# Substitutions in a minibinder against a CPCC family cysteine-rich protein

The binder covers a surface made mostly of loops and strands, where acidic side chains lie among glycines, tyrosines and an isoleucine, along with a helical patch near the C-terminus. This surface belongs to a CPCC family cysteine-rich protein from Bacillaceae. Every structure and outcome here is computed, so a prediction rather than an experiment settles each comparison.

Target sequence: MQRTQCPCCKCLTLEERGNDDICIVCDWEDDGQDDPYADKVYGGPNGEYSLSQARENFKAHGTMYNKLEYKPSAKEEEIKSLLINTYKKLDFDKYIKKEEAWKEILYYEEALRNERYSSDI

Starting binder, 65 residues in three helices: VELDEYERMELDDMRKLAKKRGLTVEEFLRDFKARAERAKNRAARRKLRAAVERKKRILEIAASQ

This is the structural model for those sequences.
Amino acid sequence: MQRTQCPCCKCLTLEERGNDDICIVCDWEDDGQDDPYADKVYGGPNGEYSLSQARENFKAHGTMYNKLEYKPSAKEEEIKSLLINTYKKLDFDKYIKKEEAWKEILYYEEALRNERYSSDI
Amino acid sequence: VELDEYERMELDDMRKLAKKRGLTVEEFLRDFKARAERAKNRAARRKLRAAVERKKRILEIAASQ
């Protein structure tokens, strides 16, 4: 299982950079944008959001979108909060059991997908 | 007709990924289309299908130059 960092939230959610993966954590669609051009608005799949704006929004509300556009269910928010916390532990807790942390990450990601699929139907 | 800056970035990404995978860009697009049709989330599938159409147009423009 190989992963790379999302350029917006820095979680290891992407298979490859520039492969149009949609980050499960912050919702950024990775079209290959990155530093040093993060302030530029390209108007592609992320619309009028620059990568810099998406990063600020993620820090503020846990998504690339501004607060008014981001309306998850309470269950979706709960799962996402657990997922983000587990990614943080993986990065900053040097005593964490990484194999167990990754099992939690994969479980929360699947739960989040299932919650989103249910609402799309 | 010329590719704009965004379209050129996307073309470069396709070429890099195709080369890494040992594919032509046409084979890469075929595989990307299959990935789009396998997506189970409706919103994700819609976005991937839009990306297929953008990539098709970019390759058509590149081939005409």
């Amino acid at each position: 299982m190989q992963r790379t960092q999302c350029p917006c939230c820095k979680c290891l959610t992407l298979e490859e950079r520039g492969n149009d993966d949609i980050c499960i954590v912050c919702d950024w669609e990775d079209d290959g944008q990155d530093d040093p051009y993060a302030d530029k608005v390209y108007g592609g799949p992320n619309g009028e959001y620059s990568l810099s704006q998406a990063r600020e929004n993620f820090k503020a509300h846990g998504t690339m979108y501004n607060k008014l556009e981001y309306k998850p269910s309470a269950k979706e928010e709960e799962i996402k909060s657990l997922l983000i916390n587990t990614y943080k532990k993986l990065d900053f807790d040097k005593y964490i059991k990484k194999e167990e942390a990754w099992k939690e990450i994969l479980y929360y990601e699947e739960a989040l997908r299932n919650e989103r699929y249910s609402s799309d139907i | 007709v010329e590719l704009d800056e965004y379209e050129r970035m996307e073309l470069d990404d396709m070429r890099k990924l195709a080369k890494k995978r040992g594919l032509t860009v046409e084979e890469f697009l075929r595989d990307f289309k299959a990935r789009a049709e396998r997506a189970k989330n409706r919103a994700a599938r819609r976005k991937l299908r839009a990306a297929v159409e953008r990539k098709k147009r970019i390759l058509e423009i590149a081939a005409s130059q």

Each trial makes one or two substitutions in the parent, the best design so far, and is compared with it.

## Trial 1: R42→Y

What does tyrosine do at binder position 42, in helix 3? R42→Y scores below the parent. The arginine hydrogen-bonds through its backbone to target D120. Tyrosine has the same backbone groups, and the variant cannot be placed reliably, so the contacts leave the result unexplained.

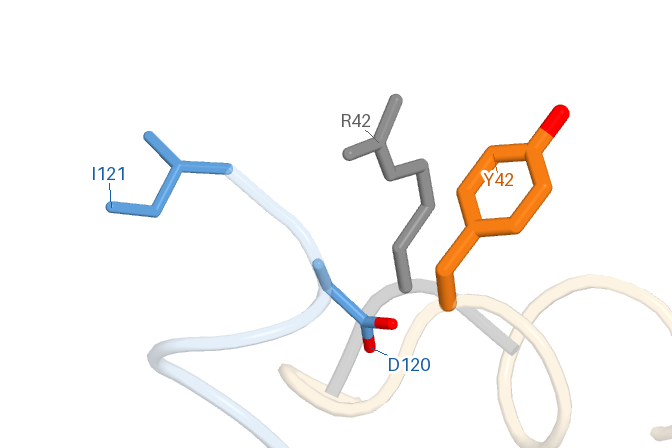
R42→Y beside target D120 and I121, with the old side chain gray, the new one orange and target residues blue. These views use one predicted model apiece and draw its polar contacts as dashes; a bond that most other predictions lack is treated as absent in the text.

## Trial 2: R21→L and L48→F

How do leucine in helix 1 and phenylalanine in helix 3 fare together? R21→L with L48→F comes out behind in the prediction, with an uncertain binding geometry. Binder R21 forms a salt bridge with target E16 and a hydrogen bond to N19, while binder L48 only grazes target D20. Leucine can make neither polar contact, a plausible cost, though either substitution could be responsible.

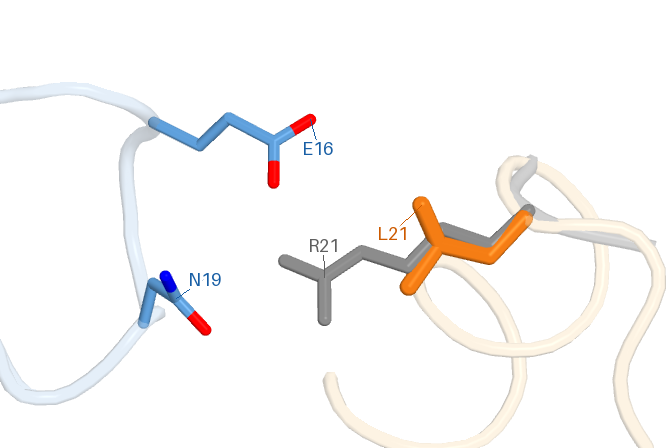
R21→L laid onto the parent's pose, with target E16 and N19.

## Trial 3: L17→M

What if one nonpolar side chain replaces another in helix 1? L17→M reduces predicted binding. The leucine rests against target E16 and N19, whereas the methionine variant has no dependable placement. Leucine's particular shape may suit this loop better.

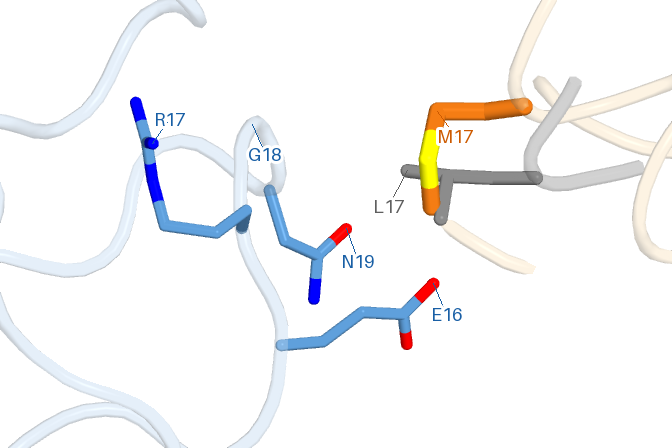
L17→M with target E16, R17, G18 and N19.

## Trial 4: N41→M and K55→R

What follows from changing the binder's loop and helix 3 at once? N41→M with K55→R underperforms in silico, and its interface is unresolved. Binder N41 lies against target Y117 and hydrogen-bonds to D120, and binder K55 pairs with target D20. Arginine keeps the charge, but methionine gives up the amide's hydrogen bonding. Their effects are not separated here.

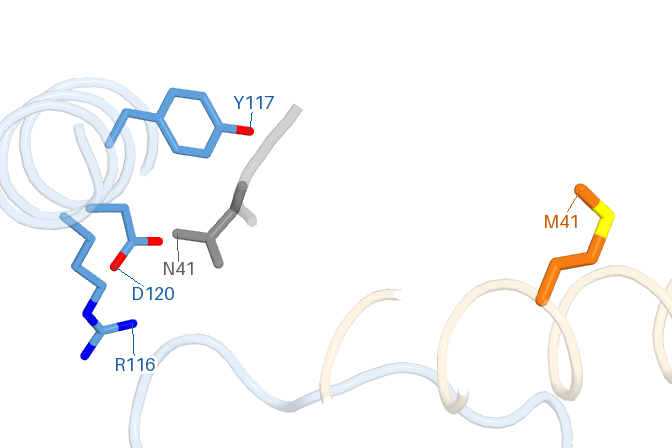
N41→M superimposed on the parent's pose, with target R116, Y117 and D120.

## Trial 5: E5→R and A43→V

How does a charge reversal combine with a little extra bulk? Predicted affinity decreases with E5→R and A43→V. Binder E5, in helix 1, forms a salt bridge with target K40 and leans on target Y42, while binder A43 scarcely reaches target D120. Arginine could repel the lysine, but with two changes and no trustworthy complex, that remains an inference.

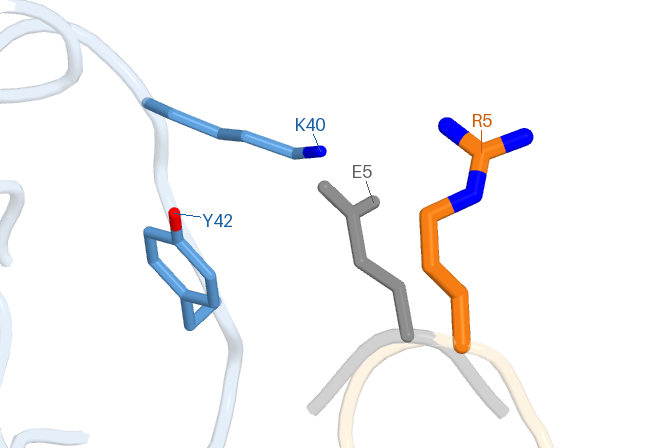
E5→R with target K40 and Y42.

## Trial 6: F32→K

What happens when lysine replaces a ring in helix 2? F32→K scores below the parent. The phenylalanine sits against target D20. Lysine could in principle pair with that acid, yet no clear arrangement emerges, suggesting that the ring's broad packing surface matters more here than an opposite charge.

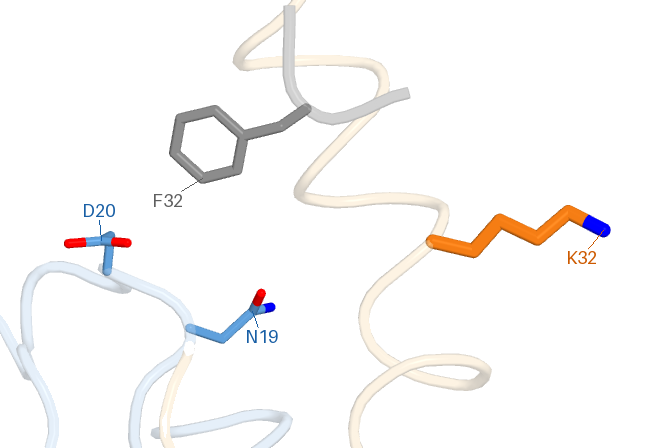
F32→K overlaid on the parent's pose, with target N19 and D20.

## Trial 7: A43→W

What does a large aromatic side chain do early in helix 3? A43→W comes out ahead in the prediction and is carried forward. Where alanine only brushes target D120, tryptophan packs against target I22 and makes a backbone hydrogen bond to D120.

Binder K47 also gains packing with target E29 and a hydrogen bond to the backbone of target P45, although binder N41 loses its packing against target Y117. The indole probably helps by covering a nonpolar spot that alanine cannot reach.

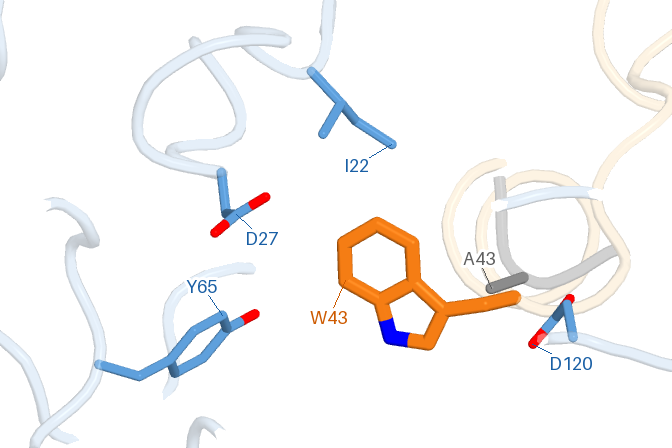
A43→W with target I22, D27, Y65 and D120.

## Trial 8: A34→E and K47→R

How does the new parent respond to an added acid and an exchange of bases? A34→E with K47→R reduces predicted binding. Position 34, in helix 2, has no lasting target contact in either form. Binder R47 retains lysine's contact with target I22 and salt bridge with E29, but not its packing against E29 or its bond to the P45 backbone.

Nearby, binder N41 regains target Y117 as binder K40 loses it, and binder R42 loses its bond to target D120. The bulkier arginine may fit less neatly, though the added acid could also contribute.

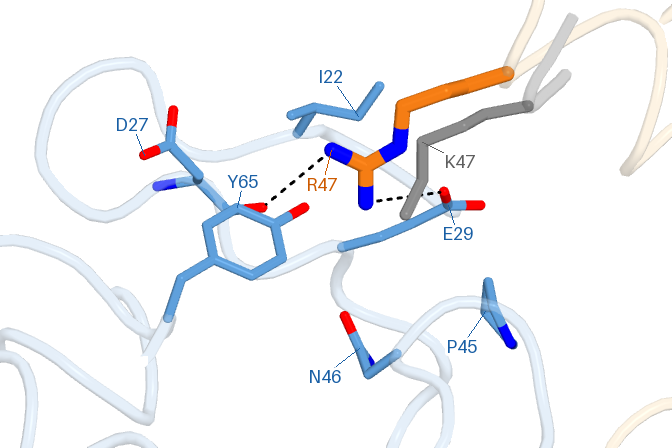
K47→R with target I22, D27, E29, P45, N46 and Y65.

## Trial 9: K20→A and K47→R

And if that arginine is paired with alanine in helix 1? K20→A with K47→R comes out behind in the prediction, without a reliable placement. Alanine cannot keep binder K20's salt bridge to target E16. Both pairs containing R47 underperform, which hints at a preference for lysine without isolating it.

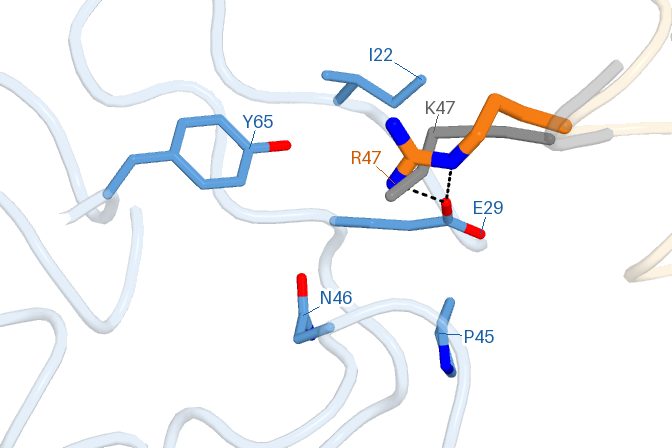
K47→R with target I22, E29, P45, N46 and Y65.

## Trial 10: N41→F and A51→K

What comes of larger side chains in the loop and helix 3? N41→F with A51→K scores far below the parent. Binder N41 now only skims target R116, Y117 and D120, as binder A51 does target D20 and E29. Light contact need not mean spare room, so crowding is possible, but the modelled complex is too uncertain to show it.

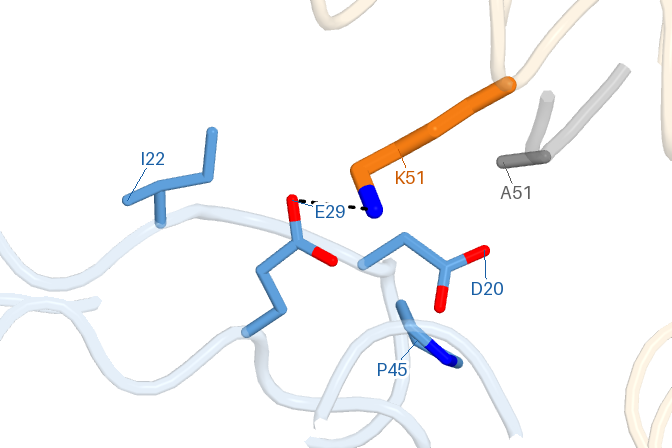
A51→K with target D20, I22, E29 and P45.

## Trial 11: M9→Q and K40→F

What if helix 1 gains an amide and the loop a ring? Predicted affinity decreases sharply with M9→Q and K40→F, and no convincing interface appears. Binder M9 lies against target D31 and Q33, and binder K40 against target Y117. Glutamine is more polar than methionine and phenylalanine stiffer than lysine, so either might disturb this packing.

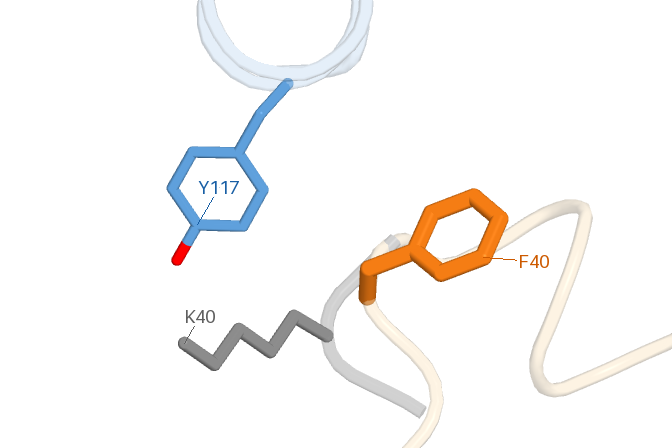
Binder K40→F laid onto the parent's pose, with target Y117.

## Trial 12: Y6→R

How does arginine compare with tyrosine in helix 1? Y6→R greatly reduces predicted binding. The tyrosine hydrogen-bonds to target D31 and nestles against target D31, Y42 and G44, while the variant's position is unclear. Arginine could attract the aspartate, but probably cannot reproduce the combined fit of ring and hydroxyl.

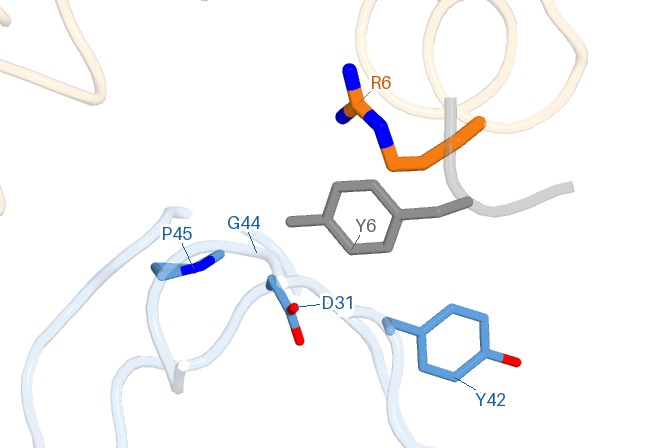
Y6→R with target D31, Y42, G44 and P45.

## Trial 13: E10→I

What happens when an acid in helix 1 becomes nonpolar? E10→I scores far above the parent and joins W43 in the design carried forward. The glutamate sits close to target D20, which is also negative, whereas isoleucine makes only glancing contact with target D31.

Binder M9 shifts from target D31 to G32, binder N41 regains target Y117, and binder R54 loses its salt bridge to target D20. Since isoleucine itself touches so little, relief of charge repulsion is the likeliest explanation.

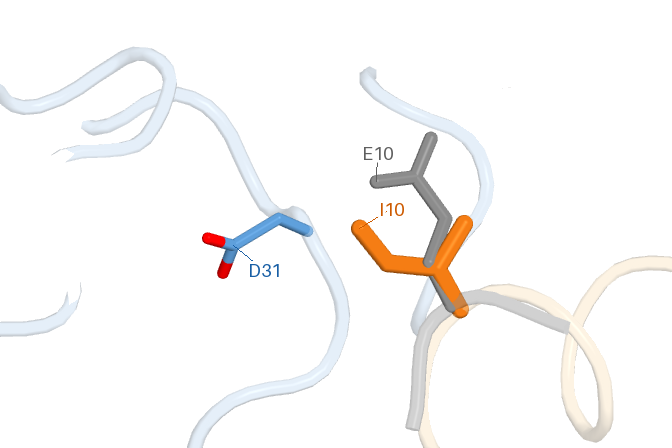
E10→I with target D31.

## Trial 14: K55→R

What does arginine at position 55 do alone? K55→R underperforms the parent in silico. Both residues form a salt bridge with target D20, but the variant loses hydrogen bonds from binder R21 to target N19 and from binder R35 to the backbone of target D20. The larger group may unsettle this polar network while preserving its own pairing.

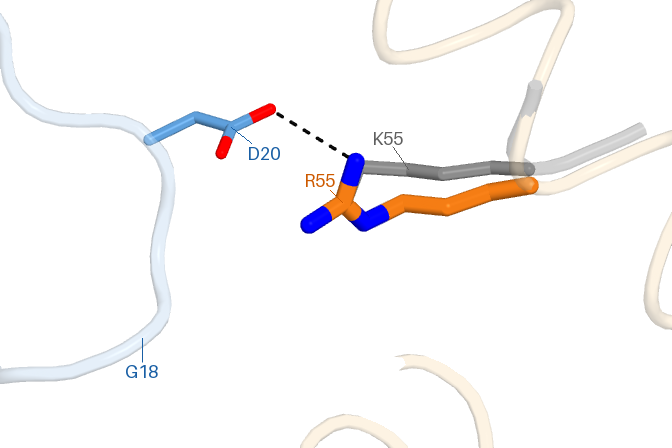
K55→R with target G18 and D20.

## Trial 15: L17→V

How does a shorter branched residue fare at position 17? L17→V comes out far behind in the prediction, with no well-defined binding mode. Valine may fall short of target E16 and N19, where leucine rests, and it is less favorable in helices. Together with the methionine result, this suggests that being nonpolar is not enough.

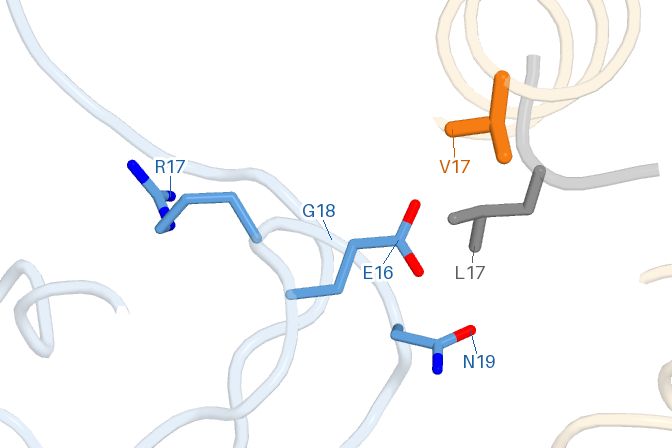
L17→V with target E16, R17, G18 and N19.

## Trial 16: L17→S and R42→F

What about serine there, with phenylalanine in helix 3? Predicted binding is much reduced by L17→S with R42→F. Neither new residue keeps a steady contact, so leucine's packing against target E16 and N19 disappears, as do arginine's packing and backbone bond with target D120.

Binder R21 and R35 also lose hydrogen bonds to target N19 and D20, respectively, and binder K47 loses packing with target E29. The losses span all three helices and cannot be assigned to one substitution.

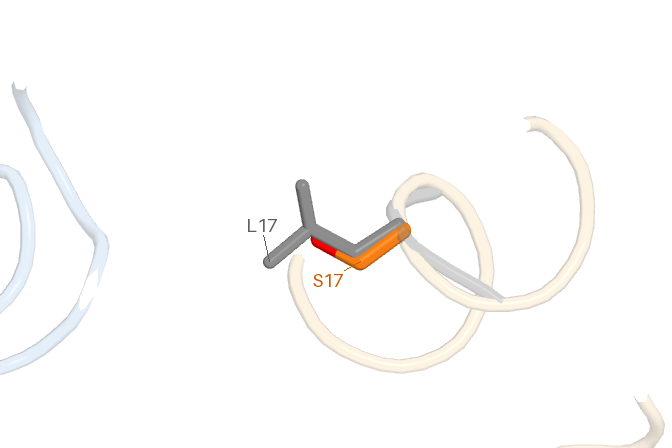
L17→S with the old binder laid onto the new pose and no target residue close enough to draw.

## Trial 17: N41→S and A44→V

How does a smaller loop residue combine with a larger one in helix 3? Predicted affinity increases with N41→S and A44→V, and both are kept. Serine preserves the packing against target Y117 and adds a hydrogen bond to D120. Valine lies against target I22 and Y117, where alanine hardly reaches I22, and binder W43 now meets Y117 too. A fuller nonpolar cluster and the added bond could each contribute.

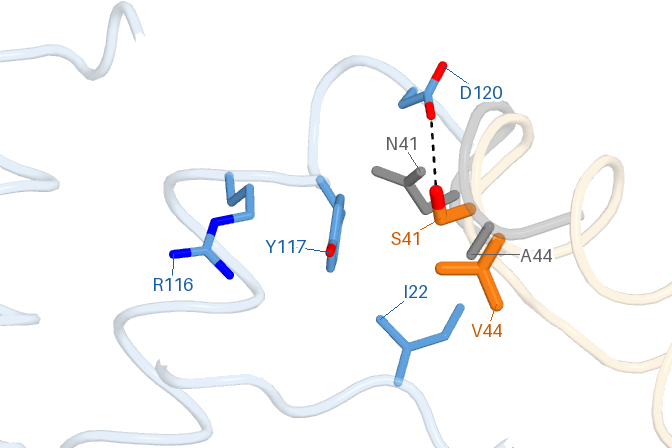
N41→S and A44→V with target I22, R116, Y117 and D120.

## The design with E10→I, N41→S, A43→W and A44→V

The best design overall comes from trial 17. It scores far above the start, and its interface is predicted with confidence.

Final sequence: VELDEYERMILDDMRKLAKKRGLTVEEFLRDFKARAERAKSRWVRRKLRAAVERKKRILEIAASQ

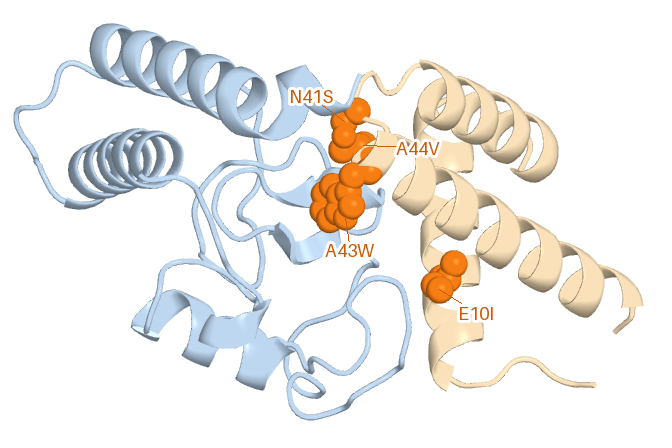
The whole final complex, with the target pale blue, the binder pale orange and side chains that differ from the start as orange spheres.

## What this target wants from a binder

The predictions favor nonpolar cover for target I22 and Y117, supplied by binder W43 and V44, beside hydrogen bonds to target D120 from a small polar S41 and the backbone at positions 42 and 43. They also favor specific packing shapes: tyrosine at binder position 6, leucine at 17 and phenylalanine at 32.

In the favored model, binder K20 and R21 pair with target E16, R35 with target D21, K47 and R54 with target E29, K55 with target D20, and E5 with target K40.

The predictions argue against an acid at binder position 10, near target D20, and against rings at position 42. Positive charge alone appears insufficient on this acidic surface: basic residues underperform the rings at 6 and 32, and lysine is preferred over arginine at 55 and possibly at 47.